# Substitutions in a minibinder against a glutaredoxin domain

The target was a glutaredoxin domain-containing protein from the Parcubacteria group.

Target sequence: MFHFVNFNPEINKAVGGHHLNMSKVIIYSTPTCHFCHMAKEYFKSKNIAYEDIDVGPGNIEKQKELIQKSGQYGVPVIFIDDKMVLGFDRPKINQLLKTS

Starting binder sequence: SREKLEEIILQIKMIIREYIFDISNIKQLREEAKEKGDEEELEELEKLAKKLEKTFKKRLKKALAKA

All structures and effects on binding described here were computed, not measured.

## Step 1: F21->Y

The F21->Y variant was predicted to bind worse than the starting design, the first incumbent. In the binder's first helix, F21 had rested against target loop residues Q72, G74, V75 and P76. Tyrosine hydrogen-bonded to Q72 and also reached target L86 and G87, but its added hydroxyl may have been costly to accommodate.

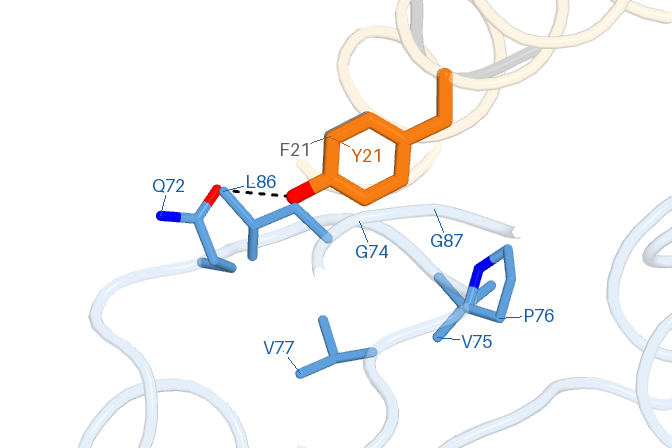
F21->Y near target Q72, G74, V75, P76 and L86, with the old side chain gray, the new one orange and target residues blue. Only one of the repeated predictions is pictured each time, with dashes for its possible hydrogen bonds; only those that persist from model to model count as bonds in the text.

## Step 2: Q28->R

In predicted binding, Q28->R was a setback from the incumbent. Binder Q28, in the first helix, had only grazed the target from F88 to P91. Arginine settled against target D89, a seemingly suitable acidic partner, so the contacts did not explain the loss.

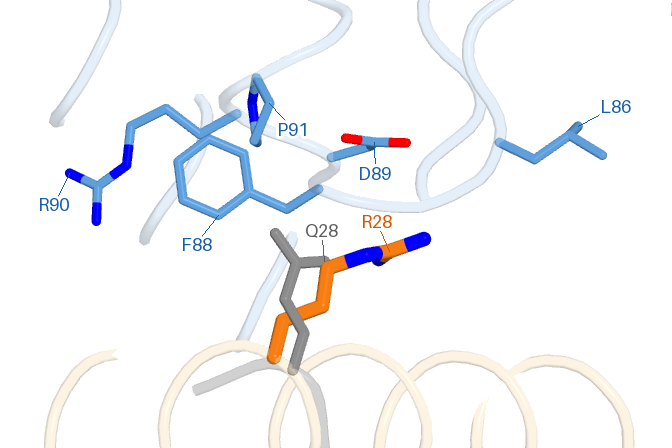
Q28->R near target F88, D89, R90 and P91.

## Step 3: D22->W

For D22->W, the computed result was a large loss of binding relative to the incumbent. Binder D22, in the first helix, had lain against target F35. With tryptophan, the binder could not be placed reliably, perhaps because the site had no room for so large a ring system.

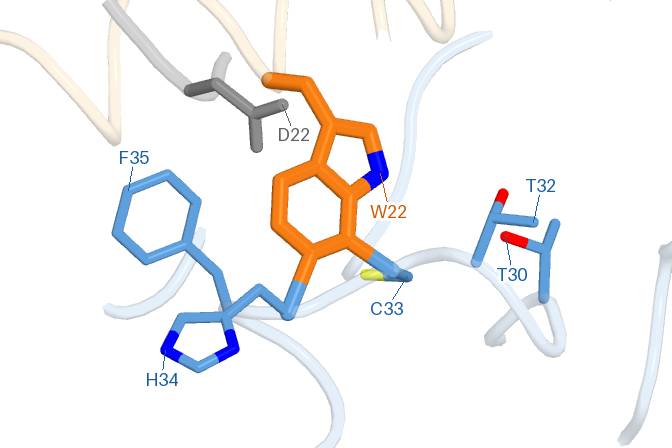
D22->W near target C33, H34 and F35.

## Step 4: M14->W

The prediction for M14->W was impaired binding. In the first helix, binder M14 had touched target V55, Q63 and Y73. Tryptophan exchanged V55 for I67, while binder Q28 gained a hydrogen bond to target D89. Flexible methionine may have followed this surface better than a rigid ring could.

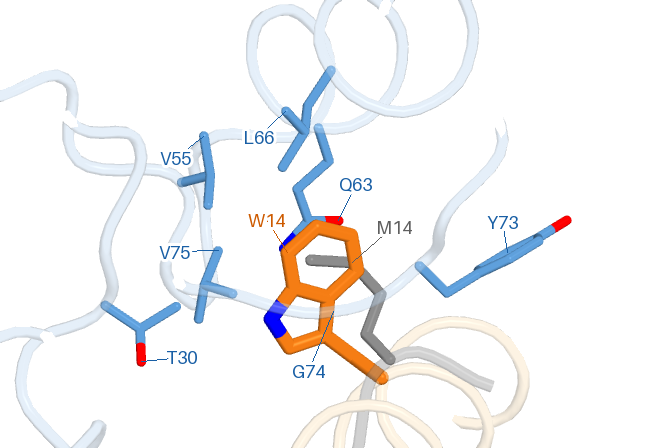
M14->W near target V55, Q63 and Y73.

## Step 5: E18->M

The E18->M variant was expected to bind worse than the incumbent. Binder E18, midway along the first helix, had met target C33 and V75, whereas methionine left the binding arrangement uncertain. Because the side chains are similar in length, the carboxylate may have mattered.

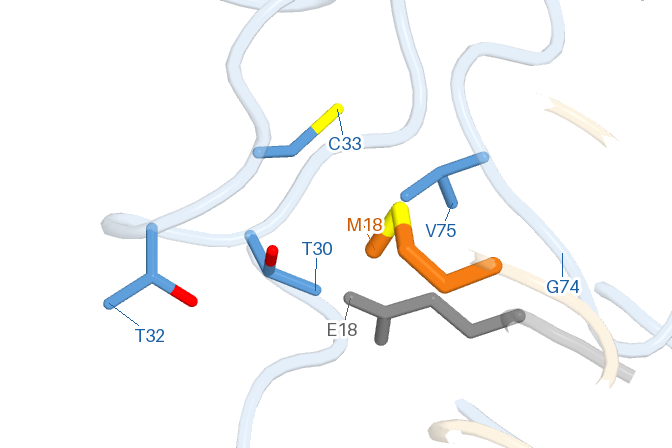
E18->M near target T30, C33 and V75.

## Step 6: L10->Y

In modelled binding, L10->Y fell behind the incumbent. Binder L10, early in the first helix, had leaned on target Q63 and Y73. No dependable complex emerged with tyrosine, so a poor fit of the larger ring was only a possibility.

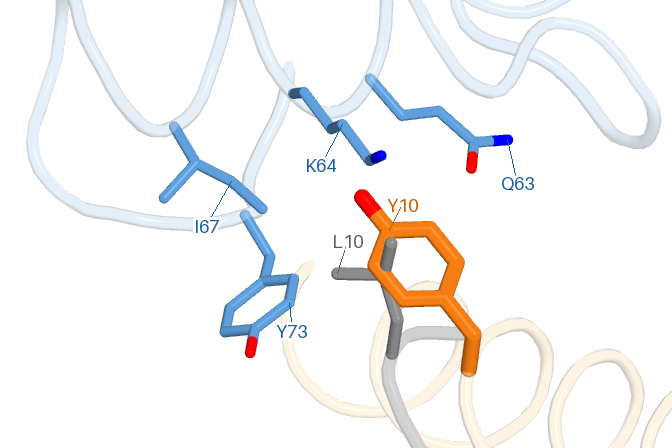
L10->Y near target Q63, I67 and Y73.

## Step 7: E32->F

When binding was computed for E32->F, the result was a loss relative to the incumbent. Binder E32, late in the first helix, had formed a salt bridge with target R90. Phenylalanine cannot pair charges, which may explain the loss, although the variant's placement was too uncertain to show its contacts.

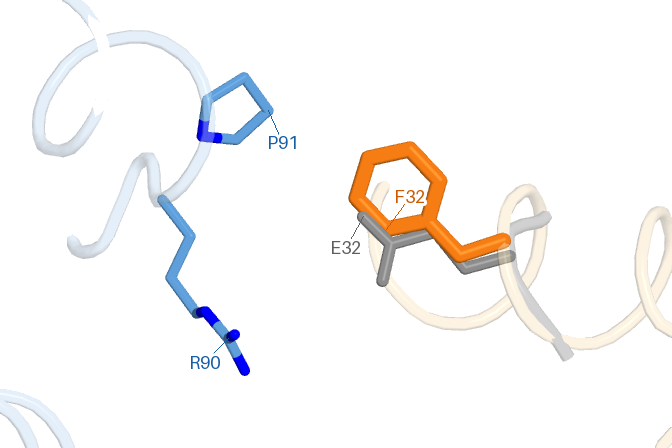
E32->F near target R90 and P91.

## Step 8: L10->Q

Modelling of L10->Q indicated impaired binding. Leucine's contacts with target Q63 and Y73 gave way to an unresolved arrangement. Since both glutamine and tyrosine fared worse, binder position 10 seemed to prefer a nonpolar, aliphatic side chain.

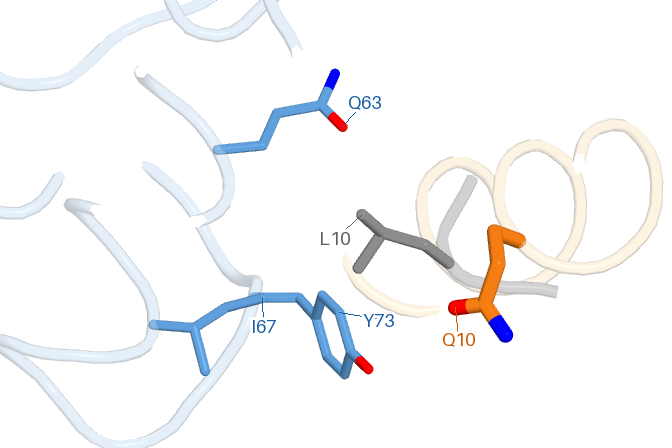
L10->Q near target Q63, I67 and Y73.

## Step 9: F21->I

The F21->I variant was predicted to bind far better, and it became the incumbent. Isoleucine kept target G74 and V75, released Q72 and P76, and reached L86. Elsewhere, binder M14 lost target V55, and binder E18 lost target C33.

Tyrosine had also reached L86, so that contact alone could not account for the gain. More plausibly, a compact, branched hydrophobic group fitted between the target's loop and strand better than either aromatic ring.

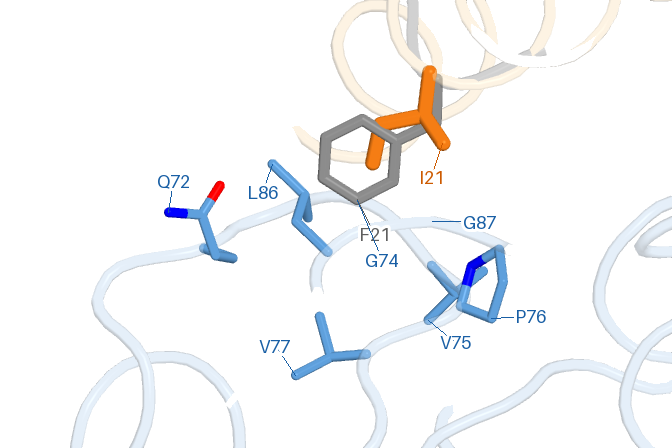
F21->I near target G74, V75, P76 and L86.

## Step 10: N25->I

In predicted binding, N25->I was a large setback from the incumbent. Binder N25, in the first helix, had touched target F35 and F88 and hydrogen-bonded to the F88 backbone. Isoleucine kept both neighbours and added G87 but lacked that bond, and the salt bridge from binder E32 to target R90 also disappeared. A wholly nonpolar group may have been ill suited beside the target's polar backbone.

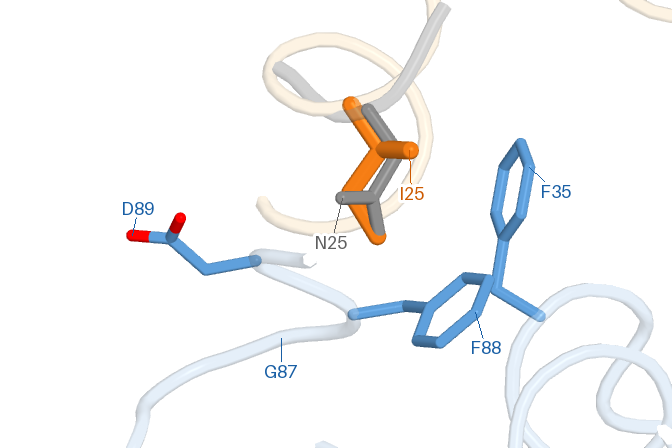
N25->I near target F35, G87 and F88.

## Step 11: E53->H

For E53->H, computed binding was roughly at parity with the incumbent, which was retained. Neither residue made lasting contact with the target from this position in the binder's second helix, which probably explained the indifference.

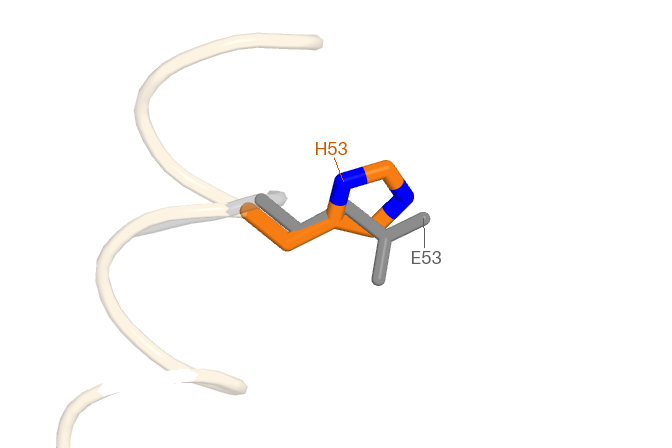
E53->H, with no target residue close enough to be drawn.

## Step 12: E18->F

The prediction for E18->F was greatly impaired binding. Binder E18 had touched target V75, while phenylalanine also spread to Q72, G74, L86 and G87. The binder shifted, its E7 and L10 parted from target I60 and Y73 respectively, and its Q11 lost a hydrogen bond to target Q63. Together with the methionine result, this suggested that hydrophobic groups could not replace glutamate in keeping the helix aligned.

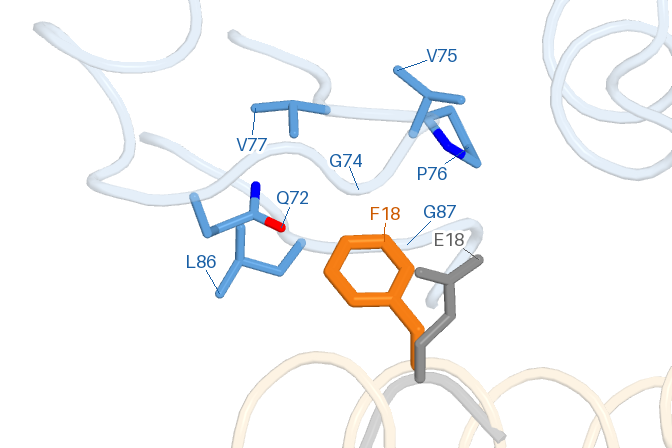
E18->F near target Q72, G74, V75, L86 and G87, with the old binder laid onto the new pose.

## Step 13: N25->T

The N25->T variant was predicted to bind better, and it became the incumbent, carrying F21->I with it. Threonine kept target F35 but gave up F88, including the backbone hydrogen bond. Binder L10, M14 and E18 picked up target Q63, V55 and C33 respectively, while binder Q11 lost its hydrogen bond to Q63.

The bond to F88 was therefore dispensable, and its loss could not alone explain the isoleucine result. Threonine is branched like isoleucine but smaller and polar, which may have let the helix settle more favorably.

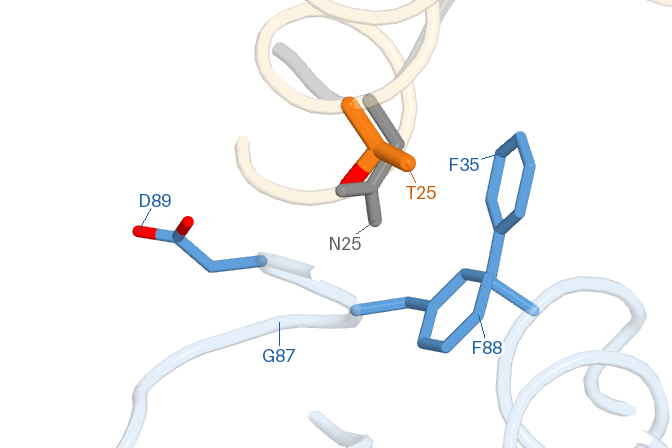
N25->T near target F35, G87 and F88.

## Step 14: K66->L

In modelled binding, K66->L was neither a clear gain nor a clear loss, and it was not kept. Near the end of the binder's second helix, neither side chain engaged the target consistently. Binder M14 lost target V55 with little apparent consequence.

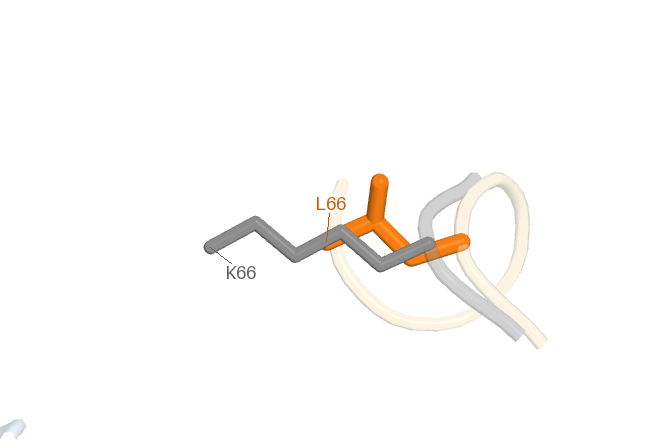
K66->L, with no target residue near enough to be shown.

## Step 15: D22->F

When binding was computed for D22->F, the result was a large loss relative to the incumbent. Binder D22 had adjoined target F35, but phenylalanine, like tryptophan, yielded no trustworthy complex. Either bulk or the loss of charge could have been responsible, since both substitutions changed the two together.

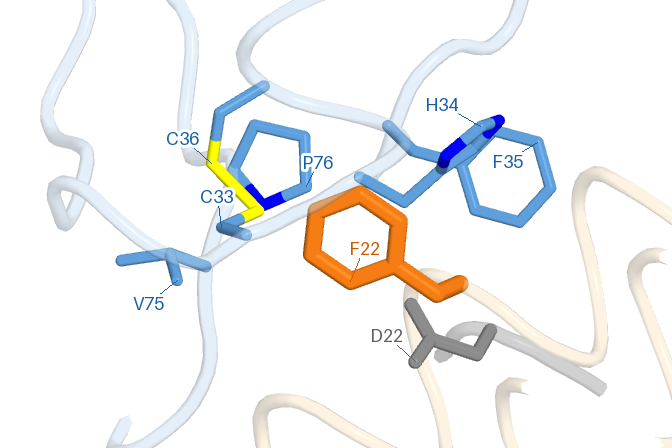
D22->F near target C33, H34 and F35, with the variant laid onto the earlier design's pose.

## Step 16: A49->G

Modelling of A49->G indicated essentially unaltered binding, and the incumbent stayed. Neither residue had a stable target contact from this site in the binder's second helix. Glycine generally destabilizes helices, but no such cost showed in the outcome.

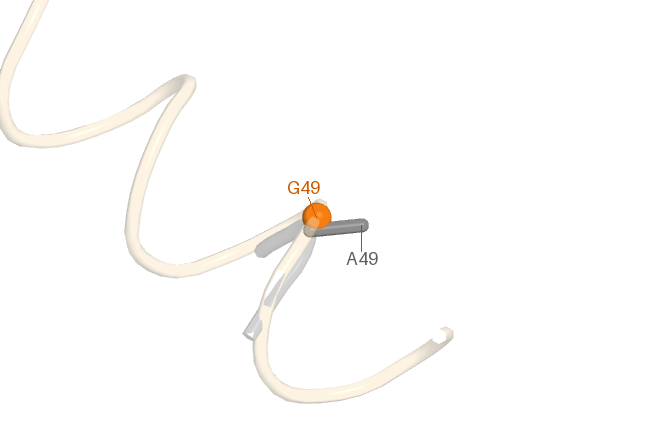
A49->G, with no target residue within drawing range.

## Step 17: L48->H

The L48->H variant was expected to bind worse than the incumbent. From the binder's second helix, both side chains met target H34 and F35, though with histidine, binder L10 lost target Q63. Nonpolar leucine probably covered the target's rings better than a polar imidazole did.

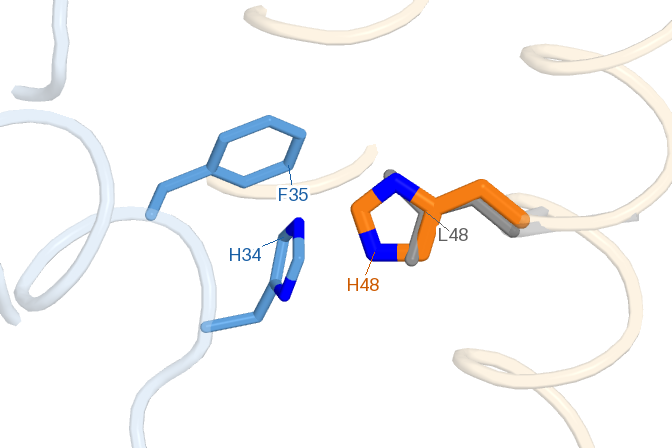
L48->H near target H34 and F35.

## Step 18: Q28->R

In predicted binding, Q28->R was this time neither a gain nor a loss, and it was not adopted. Binder Q28 had only brushed target P91, whereas arginine formed a salt bridge with target D89. Binder L10 and M14 lost target Q63 and V55 respectively, possibly offsetting it. The contrast with step 2 suggested that the substitution's effect depended on the surrounding sequence.

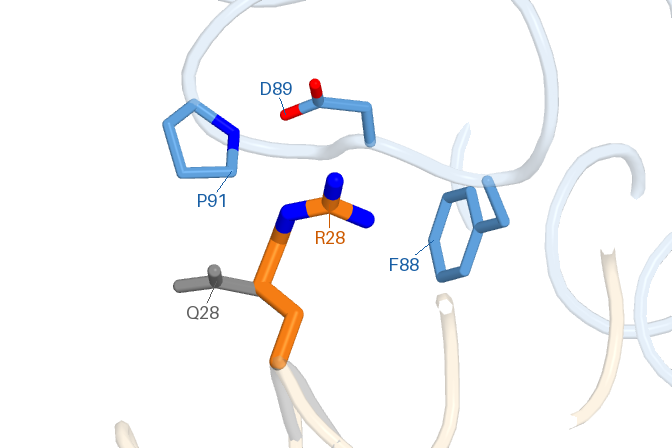
Q28->R near target F88, D89 and P91.

## Step 19: R17->G

For R17->G, computed binding was about level with the incumbent, which remained in place. Binder R17, in the first helix, had lain along target Y73, while glycine only skimmed Y73 and G74. Binder L10 gained target I60, and binder I21 gained target V75. Either these contacts compensated, or arginine had contributed little.

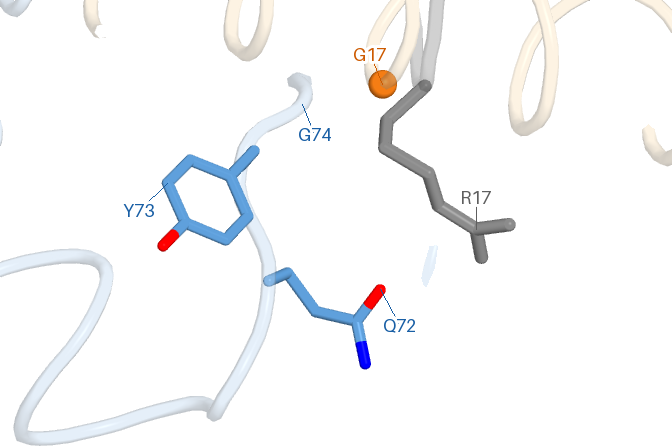
R17->G near target Q72, Y73 and G74.

## The final design and what the target favored

The best design was F21->I + N25->T. It had a confidently modelled interface and was predicted to bind far better than the start.

Final binder sequence: SREKLEEIILQIKMIIREYIIDISTIKQLREEAKEKGDEEELEELEKLAKKLEKTFKKRLKKALAKA

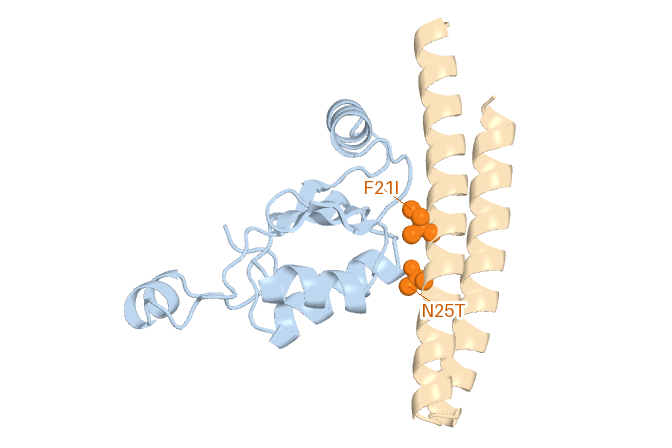
The whole final complex, with the target pale blue, the binder pale orange and the side chains from F21->I + N25->T as orange spheres.

The binder's first helix carried most of the modelled interface. Its L10, K13, M14 and R17 gathered around target Y73, its E18 met target C33 and V75, and its I21 met target G74 and L86. Binder D22, T25, I26 and L29 surrounded target F35, joined by L48 and L52 from the second helix.

The predictions favored a compact aliphatic residue at binder position 21 and a small polar one at 25. Among the residues tried, they also favored keeping leucine at 10 and 48, methionine at 14, and acidic residues at 18 and 22. Glutamate was preferred to phenylalanine at 32, although its salt bridge was absent from the final interface. The substitutions at 17, 49, 53 and 66 made little difference, and arginine at 28 brought no benefit.

The predictions argued against aromatic rings at binder positions 10, 14, 18, 21, 22 and 32, against hydrophobic replacements at 18 and 25, and against polar ones at 10 and 48. Overall, they favored modestly sized side chains of suitable polarity over larger ones that reached more of the target.